Interviewer: The target is an archaeal DUF3227 domain-containing protein: MGENKILIRTVIEILGSPKEHVEETMKLVINRAKENFKLLSEKTYKSEEVQGMWSTFAELEISFKDMEQLIIFCFEFMPSSIEVIEPVSFNLKCTDISNTLNDLLAKLHRYDMVVKNLTAENVILKRKQNQ

The starting nanobody is: EVQLQASGGGLVQPGGSLRLSCAASGINLRYTIMSWYRQAPGKQREVVATIYASGITLYQDSVEGRFTISRDMAKNTVYLQMNSLKPEDTAVYFCNAKDIRDDGVQYWGQGTQVTVSS

This is the structural model for those sequences.
């Protein structure tokens, strides 16, 4: 079976404050993506403030050699959306599906644990501030 | 042509619930910051909830915990679930779309009246 390339269009949104930090962060993110993946195109949009948060968007088109590379991108860059442009369909081995899903589940469990721990720590710190 | 159609308002008793819907056409939610605003009589229009393209949400302090903004990408629709409604929530509610691809051009839906009274 030949290697199937995967072409995606993806949107990365960076939220934060102040505006200059958000825009610099986007530049760093795009540069890191260029270093690690085959970017076919990129477009950065003007930053917008809504409800006290600055939002900066970038639209990227990226070519991946396989599903594993796509999953690595998603974990590292946390894009807001992905649209698969090519191929129209995939043929995947069941073991590849299992491995990919298990890797995703492991990552989600790690994030969930970190969030719960940070939330608990925040409660403790706020109680100390009120003392 | 961009159109935002807000619906779901009405009269409800204190403590009740309503779900507002904002159906969008001519705009892609993947590239759009969606917000709900409200305007009470004699007051300035104020933002109550925002959902960013990433799906991250932000709420005005007075509604946090009671209101939930959400979206259905397949239906190109944004919702505002309003629980534990108070008389202070009485206002005309508007959905707003800020299109990032078009220099943050804003689009407004028609208002839908929410009235909370016994």
């Amino acid at each position: 079976m030949g290697e199937n390339k995967i072409l995606i269009r993806t949107v990365i949104e960076i939220l934060g404050s102040p505006k200059e930090h958000v825009e610099e962060t986007m530049k760093l993110v795009i540069n890191r993506a260029k270093e690690n993946f085959k970017l076919l195109s990129e477009k950065t949009y003007k930053s917008e403030e809504v409800q006290g948060m600055w939002s900066t968007f970038a639209e990227l088109e990226i070519s991946f050699k396989d599903m594993e590379q796509l999953i690595i991108f998603c974990f590292e860059f946390m894009p807001s959306s992905i649209e698969v442009i090519e191929p129209v369909s995939f043929n995947l081995k069941c073991t590849d599906i299992s491995n990919t899903l298990n890797d995703l589940l492991a990552k989600l469990h790690r994030y969930d644990m970190v969030v719960k721990n940070l939330t608990a720590e925040n409660v403790i710190l706020k109680r100390k501030q009120n003392q | 042509e961009v159109q935002l159609q807000a619906s779901g308002g009405g009269l409800v008793q204190p403590g009740g619930s309503l779900r507002l819907s904002c159906a969008a056409s001519g705009i892609n939610l993947r590239y759009t910051i969606m917000s709900w605003y409200r305007q009470a009589p004699g007051k300035q229009r104020e933002v109550v909830a925002t959902i960013y393209a990433s799906g991250i949400t932000l709420y005005q302090d007075s509604v946090e915990g009671r209101f939930t903004i959400s979206r259905d990408m397949a239906k190109n629709t944004v919702y505002l679930q309003m629980n534990s409604l108070k008389p202070e929530d009485t206002a005309v509610y508007f959905c707003n779309a800020k299109d990032i691809r078009d220099d943050g051009v804003q689009y407004w839906g028609q208002g839908t009246q929410v009235t909370v009274s016994s």

Designer: All structures and effects on binding described here are computed predictions, not laboratory measurements.

Interviewer: The first trial changes the binder's tyrosine 31 to leucine and tyrosine 52 to glycine. What happens?

Designer: Tyr31, in CDR1, touches target Val11 and hydrogen-bonds to Glu59. Tyr52, in CDR2, lies against target Leu15 and Ser55 and bonds to Val50's backbone. The variant is predicted to bind worse. Leucine keeps only Val11 and glycine hardly reaches the target, so lost packing and hydrogen bonds are the likely cost.

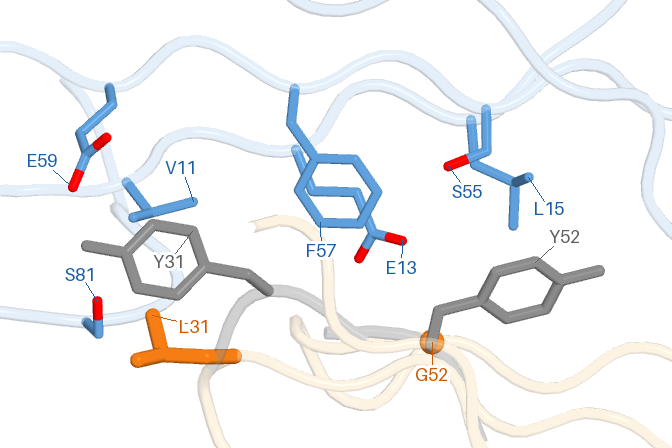
Tyrosine 31 to leucine and tyrosine 52 to glycine, with old side chains gray, new ones orange and target residues, including Val11 and Leu15, blue. In every panel, a dashed line is a polar contact in that particular model; some don't hold up in repeat predictions, and the text doesn't count them.

Interviewer: What about isoleucine 56 to phenylalanine and isoleucine 100 to arginine?

Designer: Ile56 rests on target Leu15, and Ile100, in CDR3, on target Phe57. The modelled interface improves, and both mutations are carried forward. Phe56 adds target Met53. Arg100 forms a salt bridge with target Glu13, hydrogen-bonds to Ser55 and the backbones of Lys46 and Ser55, and lies along Glu48 and Phe57, although binder Tyr31 loses its hydrogen bond. Arginine's reach and charge probably suit this acidic patch, but either mutation could contribute.

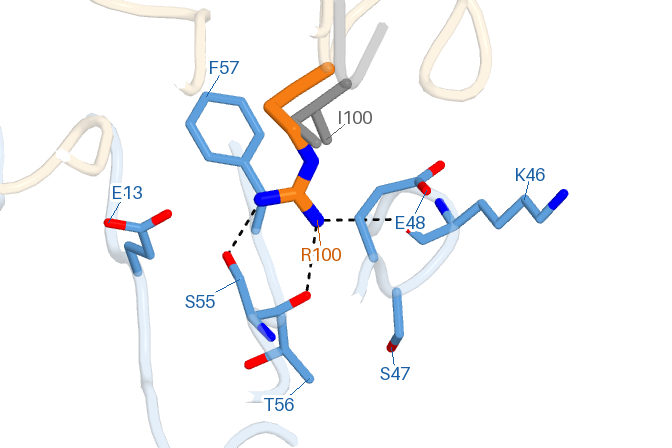
Isoleucine 100 to arginine, among target Glu13, Lys46, Ser55 and Phe57.

Interviewer: And leucine 58 to tryptophan with tyrosine 59 to phenylalanine?

Designer: In CDR2, Leu58 contacts target Gln51 and Met53, while Tyr59 only grazes Gln51. Predicted binding is about the same, so neither mutation is kept. Trp58 touches Gln51 alone and Phe59 makes no consistent contact, suggesting that extra bulk finds little to grip here.

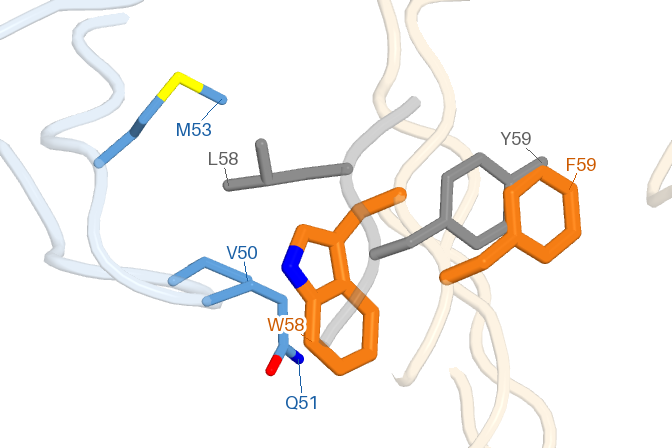
Leucine 58 to tryptophan and tyrosine 59 to phenylalanine, near target Gln51 and Met53.

Interviewer: How does serine 54 to histidine fare with tyrosine 59 to arginine?

Designer: Ser54 hydrogen-bonds to target Glu13 through both backbone and side chain; Tyr59 skims target Gln51. The pair is predicted to destabilize the complex. His54 keeps those bonds and touches target Leu15 and Ser80, while Arg59 stays peripheral. The contacts don't explain the decline.

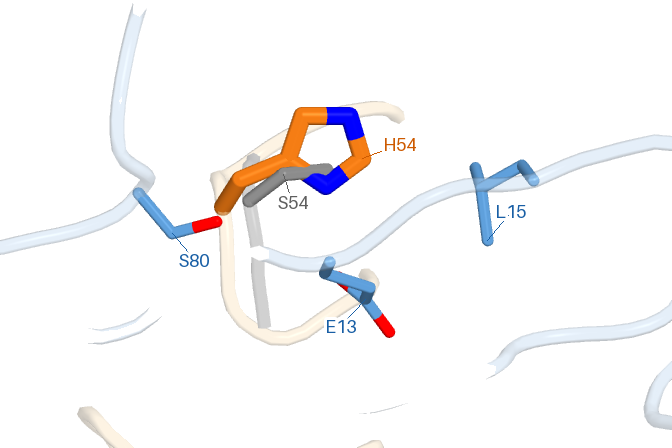
Serine 54 to histidine, beside target Glu13, Leu15 and Ser80.

Interviewer: What follows from serine 54 to tyrosine and arginine 100 to threonine?

Designer: Both original residues engage target Glu13, and Arg100 also bonds to the target backbone. This variant is predicted to bind far worse. It has no reliable placement, so new contacts can't be read. Threonine is short and uncharged, and losing the salt bridge plausibly contributes.

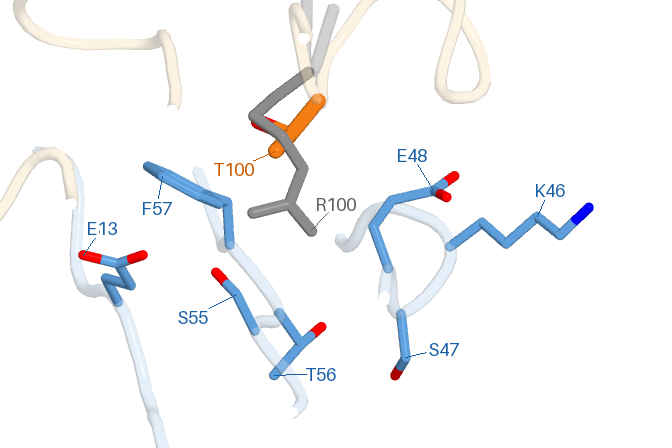
Arginine 100 to threonine, with target Glu13, Ser55 and Phe57.

Interviewer: And tyrosine 31 to aspartate with arginine 100 to serine?

Designer: Tyr31 now covers target Val11 and Phe57, while Arg100 bridges to target Glu13. The modelled interface deteriorates sharply, leaving the binder's position uncertain. The pair removes a positive charge and adds a negative one facing an acidic surface, which is probably unfavorable.

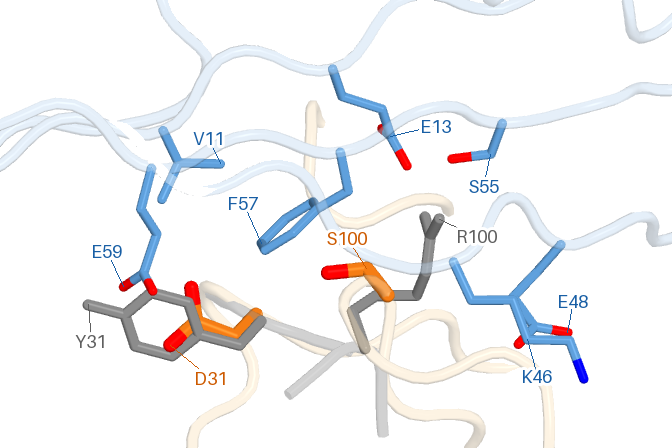
Tyrosine 31 to aspartate and arginine 100 to serine, overlaid on the earlier design's pose near target Val11, Glu13 and Phe57.

Interviewer: What about serine 54 to asparagine with arginine 100 to threonine?

Designer: Ser54 and Arg100 share target Glu13 as a partner. These mutations are predicted to destabilize the complex greatly, and no dependable arrangement emerges. Disturbing both grips on that glutamate may be responsible, though the effects can't be separated.

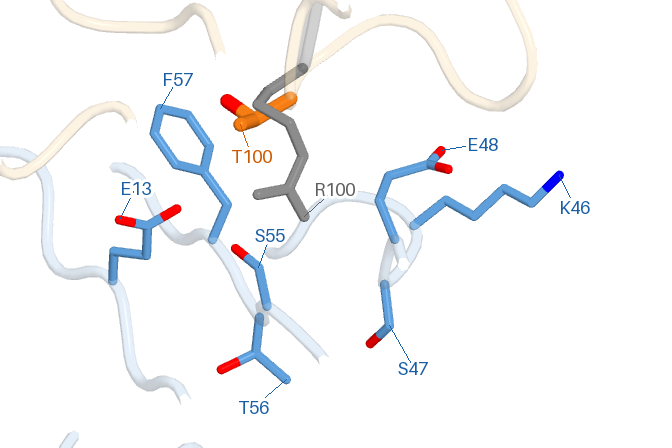
Arginine 100 to threonine, overlaid on the earlier design's pose near target Glu13 and Ser55.

Interviewer: How about tyrosine 31 to isoleucine and arginine 100 to lysine?

Designer: Tyr31 sits on target Val11 and Phe57; Arg100 links target Glu13, Lys46 and Ser55. The design is predicted to bind much worse. Ile31 loses Val11, and Lys100 keeps the backbone bonds but misses Glu13. A new salt bridge from binder Asp103 to target Lys46 doesn't compensate. Positive charge alone may not replace arginine's branched tip.

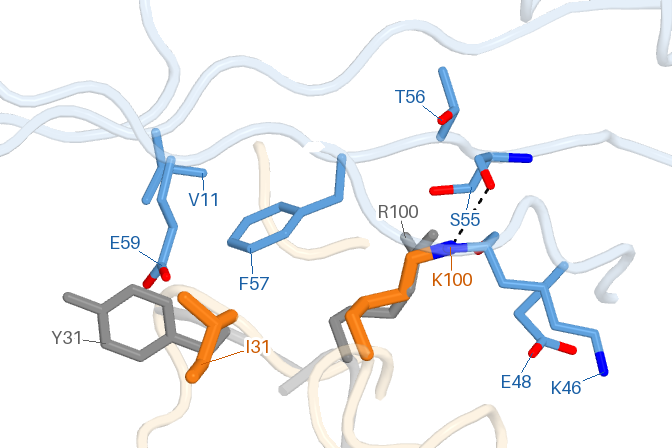
Tyrosine 31 to isoleucine and arginine 100 to lysine, with target Val11, Lys46 and Phe57.

Interviewer: What happens with asparagine 28 to threonine and tyrosine 52 to phenylalanine?

Designer: Asn28, in CDR1, has no lasting contact. Tyr52 lies among target Glu13, Leu15, Met53 and Ser55 and bonds to Val50's backbone. The pair is predicted to stabilize the complex, and this becomes the best design so far. Phe52 trades that bond for packing against Val50 and keeps its other neighbors, while Thr28 stays out of contact. A less polar ring probably suits this largely hydrophobic patch, though neither mutation appears alone.

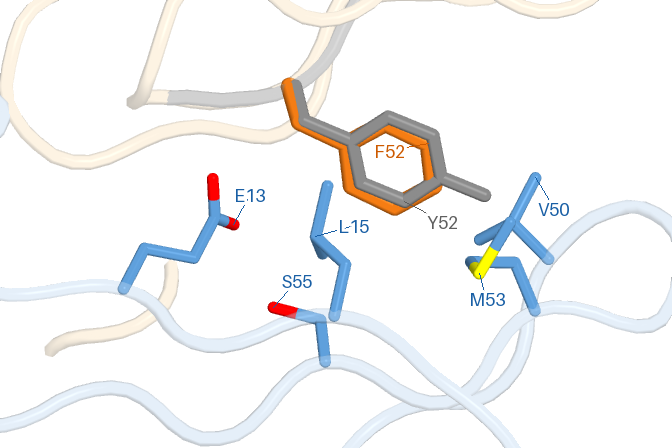
Tyrosine 52 to phenylalanine, among target Leu15, Val50 and Met53.

Interviewer: And isoleucine 33 to valine with serine 35 to threonine?

Designer: In CDR1, Ile33 presses on target Glu48 and Val50, and Ser35 just brushes Val50. The modelled interface deteriorates severely. Both replacements scarcely reach the target, and although Arg100 gains a salt bridge to target Glu48, Phe52 loses target Met53 and Ser55. Isoleucine's extra carbon may support the surrounding packing.

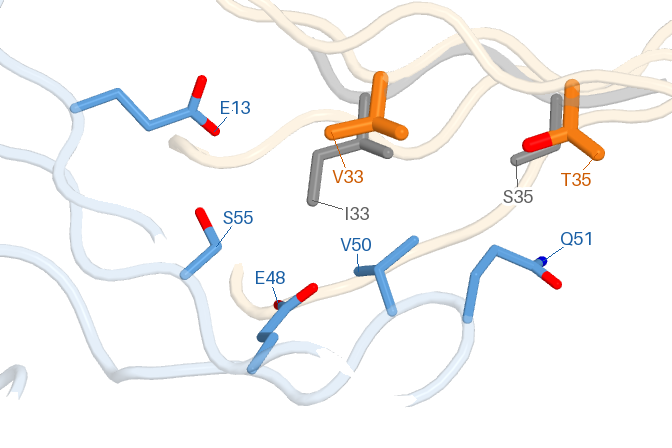
Isoleucine 33 to valine and serine 35 to threonine, near target Glu48, Val50 and Gln51.

Interviewer: What about phenylalanine 52 to serine and arginine 100 to leucine?

Designer: Phe52 covers target Leu15, Val50 and Met53, and Arg100 pairs with target Glu13. The result is predicted to bind far worse. Ser52 offers only a hydrogen bond to Glu13, while Leu100 touches target Glu48 and Phe57 without polar bonds. Hydrophobic and charged anchors seem to be lost together.

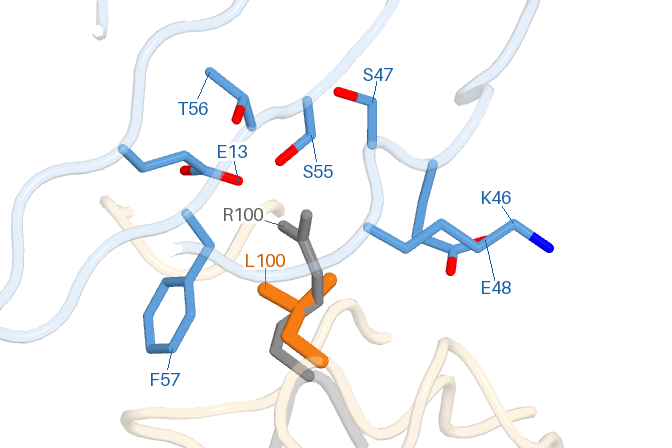
Arginine 100 to leucine, with target Glu13, Glu48 and Phe57.

Interviewer: How do threonine 50 to serine and arginine 100 to lysine compare?

Designer: Thr50, in CDR2, touches target Val50 and hydrogen-bonds to Gln51; Arg100 reaches target Glu13, Lys46 and Ser55. The mutations are predicted to destabilize the complex. Ser50 retains just a bond to Gln51, and Lys100 holds Ser55 and Phe57 but loses Glu13 and Lys46. Both the missing methyl group and the missing salt bridge may matter.

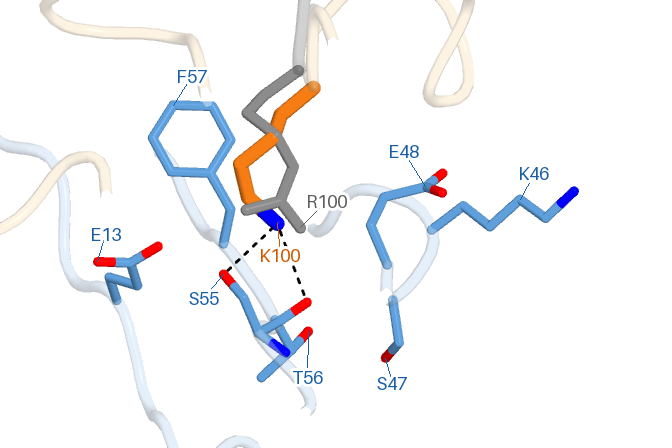
Arginine 100 to lysine, near target Glu13, Lys46 and Ser55.

Interviewer: And tyrosine 31 to leucine with leucine 58 to phenylalanine?

Designer: Tyr31 spans target Val11 and Phe57, and Leu58 meets target Gln51 and Met53. Here the modelled interface deteriorates. Phe58 keeps the same partners, but Leu31 loses Val11 and binder Ile33 leaves target Val50, so thinner CDR1 packing is a plausible cause.

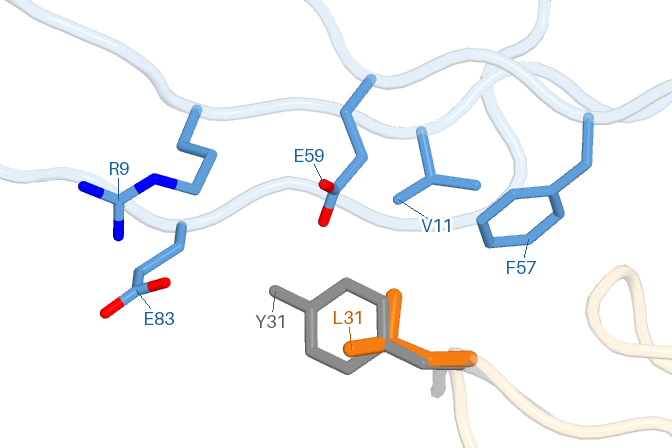
Tyrosine 31 to leucine, beside target Val11, Phe57 and Glu59.

Interviewer: What comes of phenylalanine 52 to histidine and phenylalanine 56 to tyrosine?

Designer: Both rings contact target Leu15 and Met53, and Phe52 also meets Glu13, Val50 and Ser55. This design is predicted to bind worse. Tyr56 keeps its partners, while His52 hydrogen-bonds to Glu13 but loses Met53 and Ser55. Lost packing apparently outweighs polar gains, including a salt bridge from binder Arg30 to target Glu83.

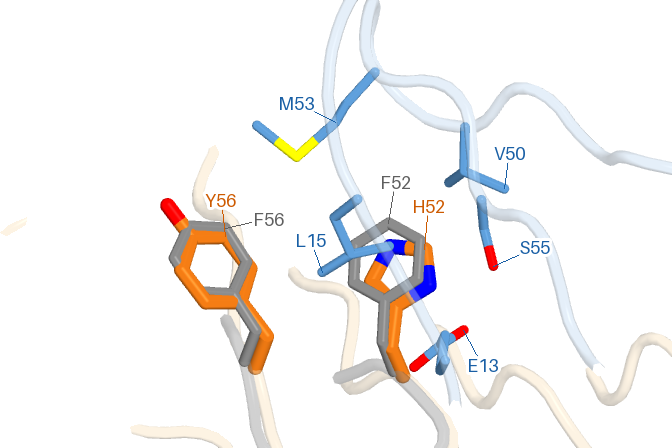
Phenylalanine 52 to histidine and phenylalanine 56 to tyrosine, with target Glu13, Leu15 and Met53.

Interviewer: How about phenylalanine 52 to tryptophan with arginine 100 to threonine?

Designer: Phe52 fills the hydrophobic patch, and Arg100 ties together target Glu13, Lys46 and Ser55. The pair is predicted to destabilize the complex. Trp52 keeps most of the ring contacts, but Thr100 touches only target Phe57, the likelier cost. The decline is milder than in the earlier Thr100 trials, perhaps because binder Ser54 remains.

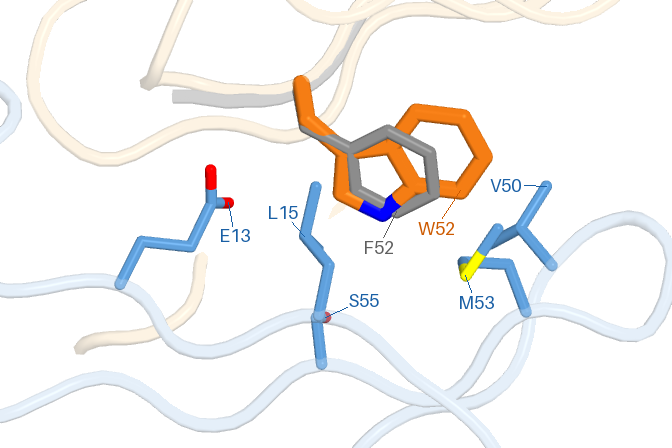
Phenylalanine 52 to tryptophan, among target Leu15, Val50 and Met53.

Interviewer: And arginine 30 to lysine with phenylalanine 52 to glutamine?

Designer: Arg30, in CDR1, leans on target Ser81, and Phe52 on the patch around target Leu15. The variant is predicted to bind worse. Lys30 hardly reaches Ser81, and Gln52 bonds to target Ser55 but gives up Val50 and Met53. A flexible amide probably covers this surface less well than a ring.

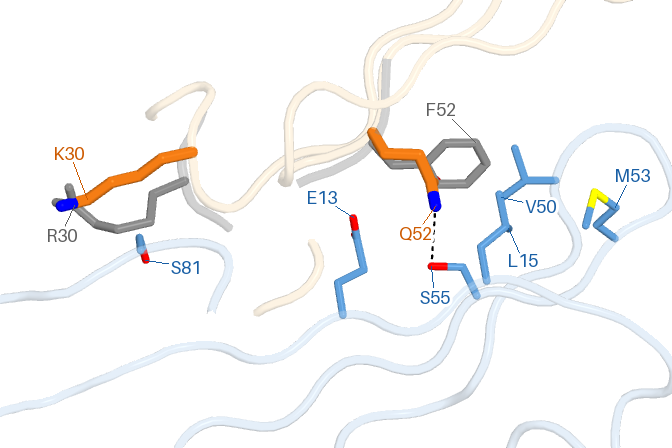
Arginine 30 to lysine and phenylalanine 52 to glutamine, near target Leu15, Ser55 and Ser81.

Interviewer: What about threonine 50 to isoleucine and phenylalanine 56 to isoleucine?

Designer: Thr50 hydrogen-bonds to target Gln51, and Phe56 lies across target Leu15 and Met53. With these mutations, the modelled interface deteriorates. Ile50 touches target Val50 and Gln51 without hydrogen bonds, and Ile56 loses Met53. Either loss could account for it.

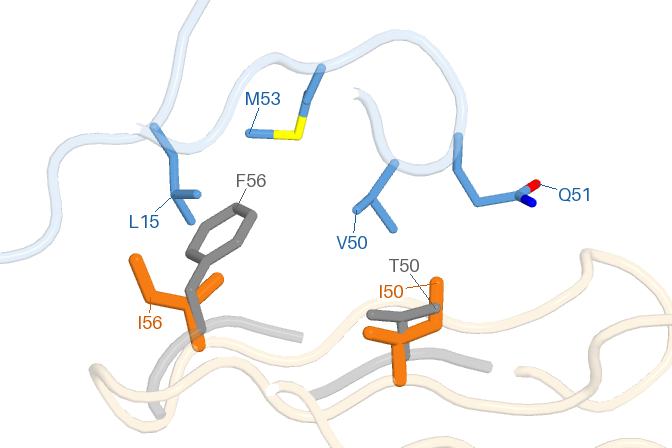
Threonine 50 to isoleucine and phenylalanine 56 to isoleucine, with target Leu15, Gln51 and Met53.

Interviewer: What happens with serine 35 to tyrosine and phenylalanine 52 to asparagine?

Designer: Ser35 lightly touches target Val50, which Phe52 covers along with Leu15 and Met53. The pair is predicted to destabilize the complex severely. Tyr35 adds little contact, Asn52 engages only target Glu13, and binder Phe56 loses Met53. Uncovering the hydrophobic patch probably hurts, and tyrosine's bulk may too.

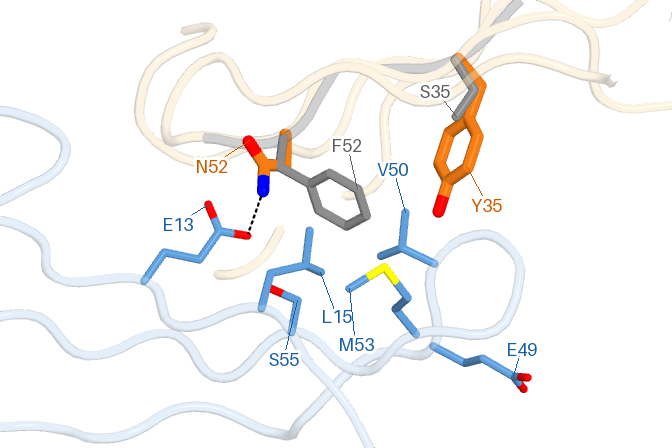
Serine 35 to tyrosine and phenylalanine 52 to asparagine, near target Glu13, Val50 and Met53.

Interviewer: Which design is best overall?

Designer: The one carrying asparagine 28 to threonine, tyrosine 52 to phenylalanine, isoleucine 56 to phenylalanine and isoleucine 100 to arginine. It is predicted to bind far better than the start, with moderate confidence in its interface: EVQLQASGGGLVQPGGSLRLSCAASGITLRYTIMSWYRQAPGKQREVVATIFASGFTLYQDSVEGRFTISRDMAKNTVYLQMNSLKPEDTAVYFCNAKDRRDDGVQYWGQGTQVTVSS

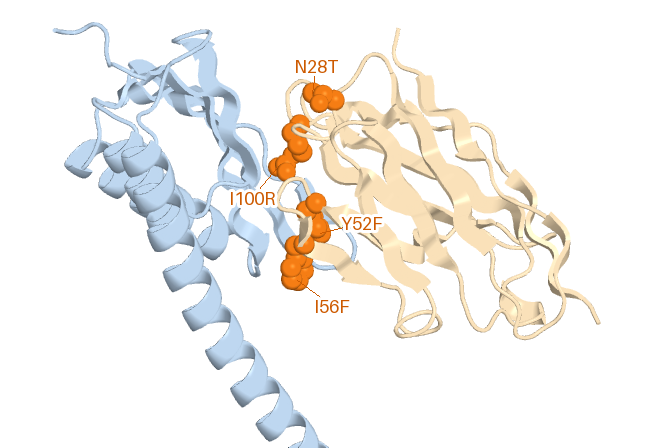
The final complex, with the target pale blue, the binder pale orange and side chains that differ from the start as orange spheres.

Interviewer: What does this target want from a binder?

Designer: The predictions favor arginine at binder position 100, reaching target Glu13 and the nearby backbone, and phenylalanines at 52 and 56 over target Leu15 and Met53. They also favor keeping the binder's supporting residues: Tyr31's ring on target Val11 and Phe57, Ile33's bulk against target Val50, and the small hydroxyl side chains of Thr50 and Ser54 bonded to target Gln51 and Glu13, respectively.

They argue against small or polar replacements for Phe52, trimming Tyr31 or Ile33, and exchanging Arg100, even for lysine. Larger rings at binder position 58 show no benefit. Because the mutations come in pairs, each preference for a single position remains an inference.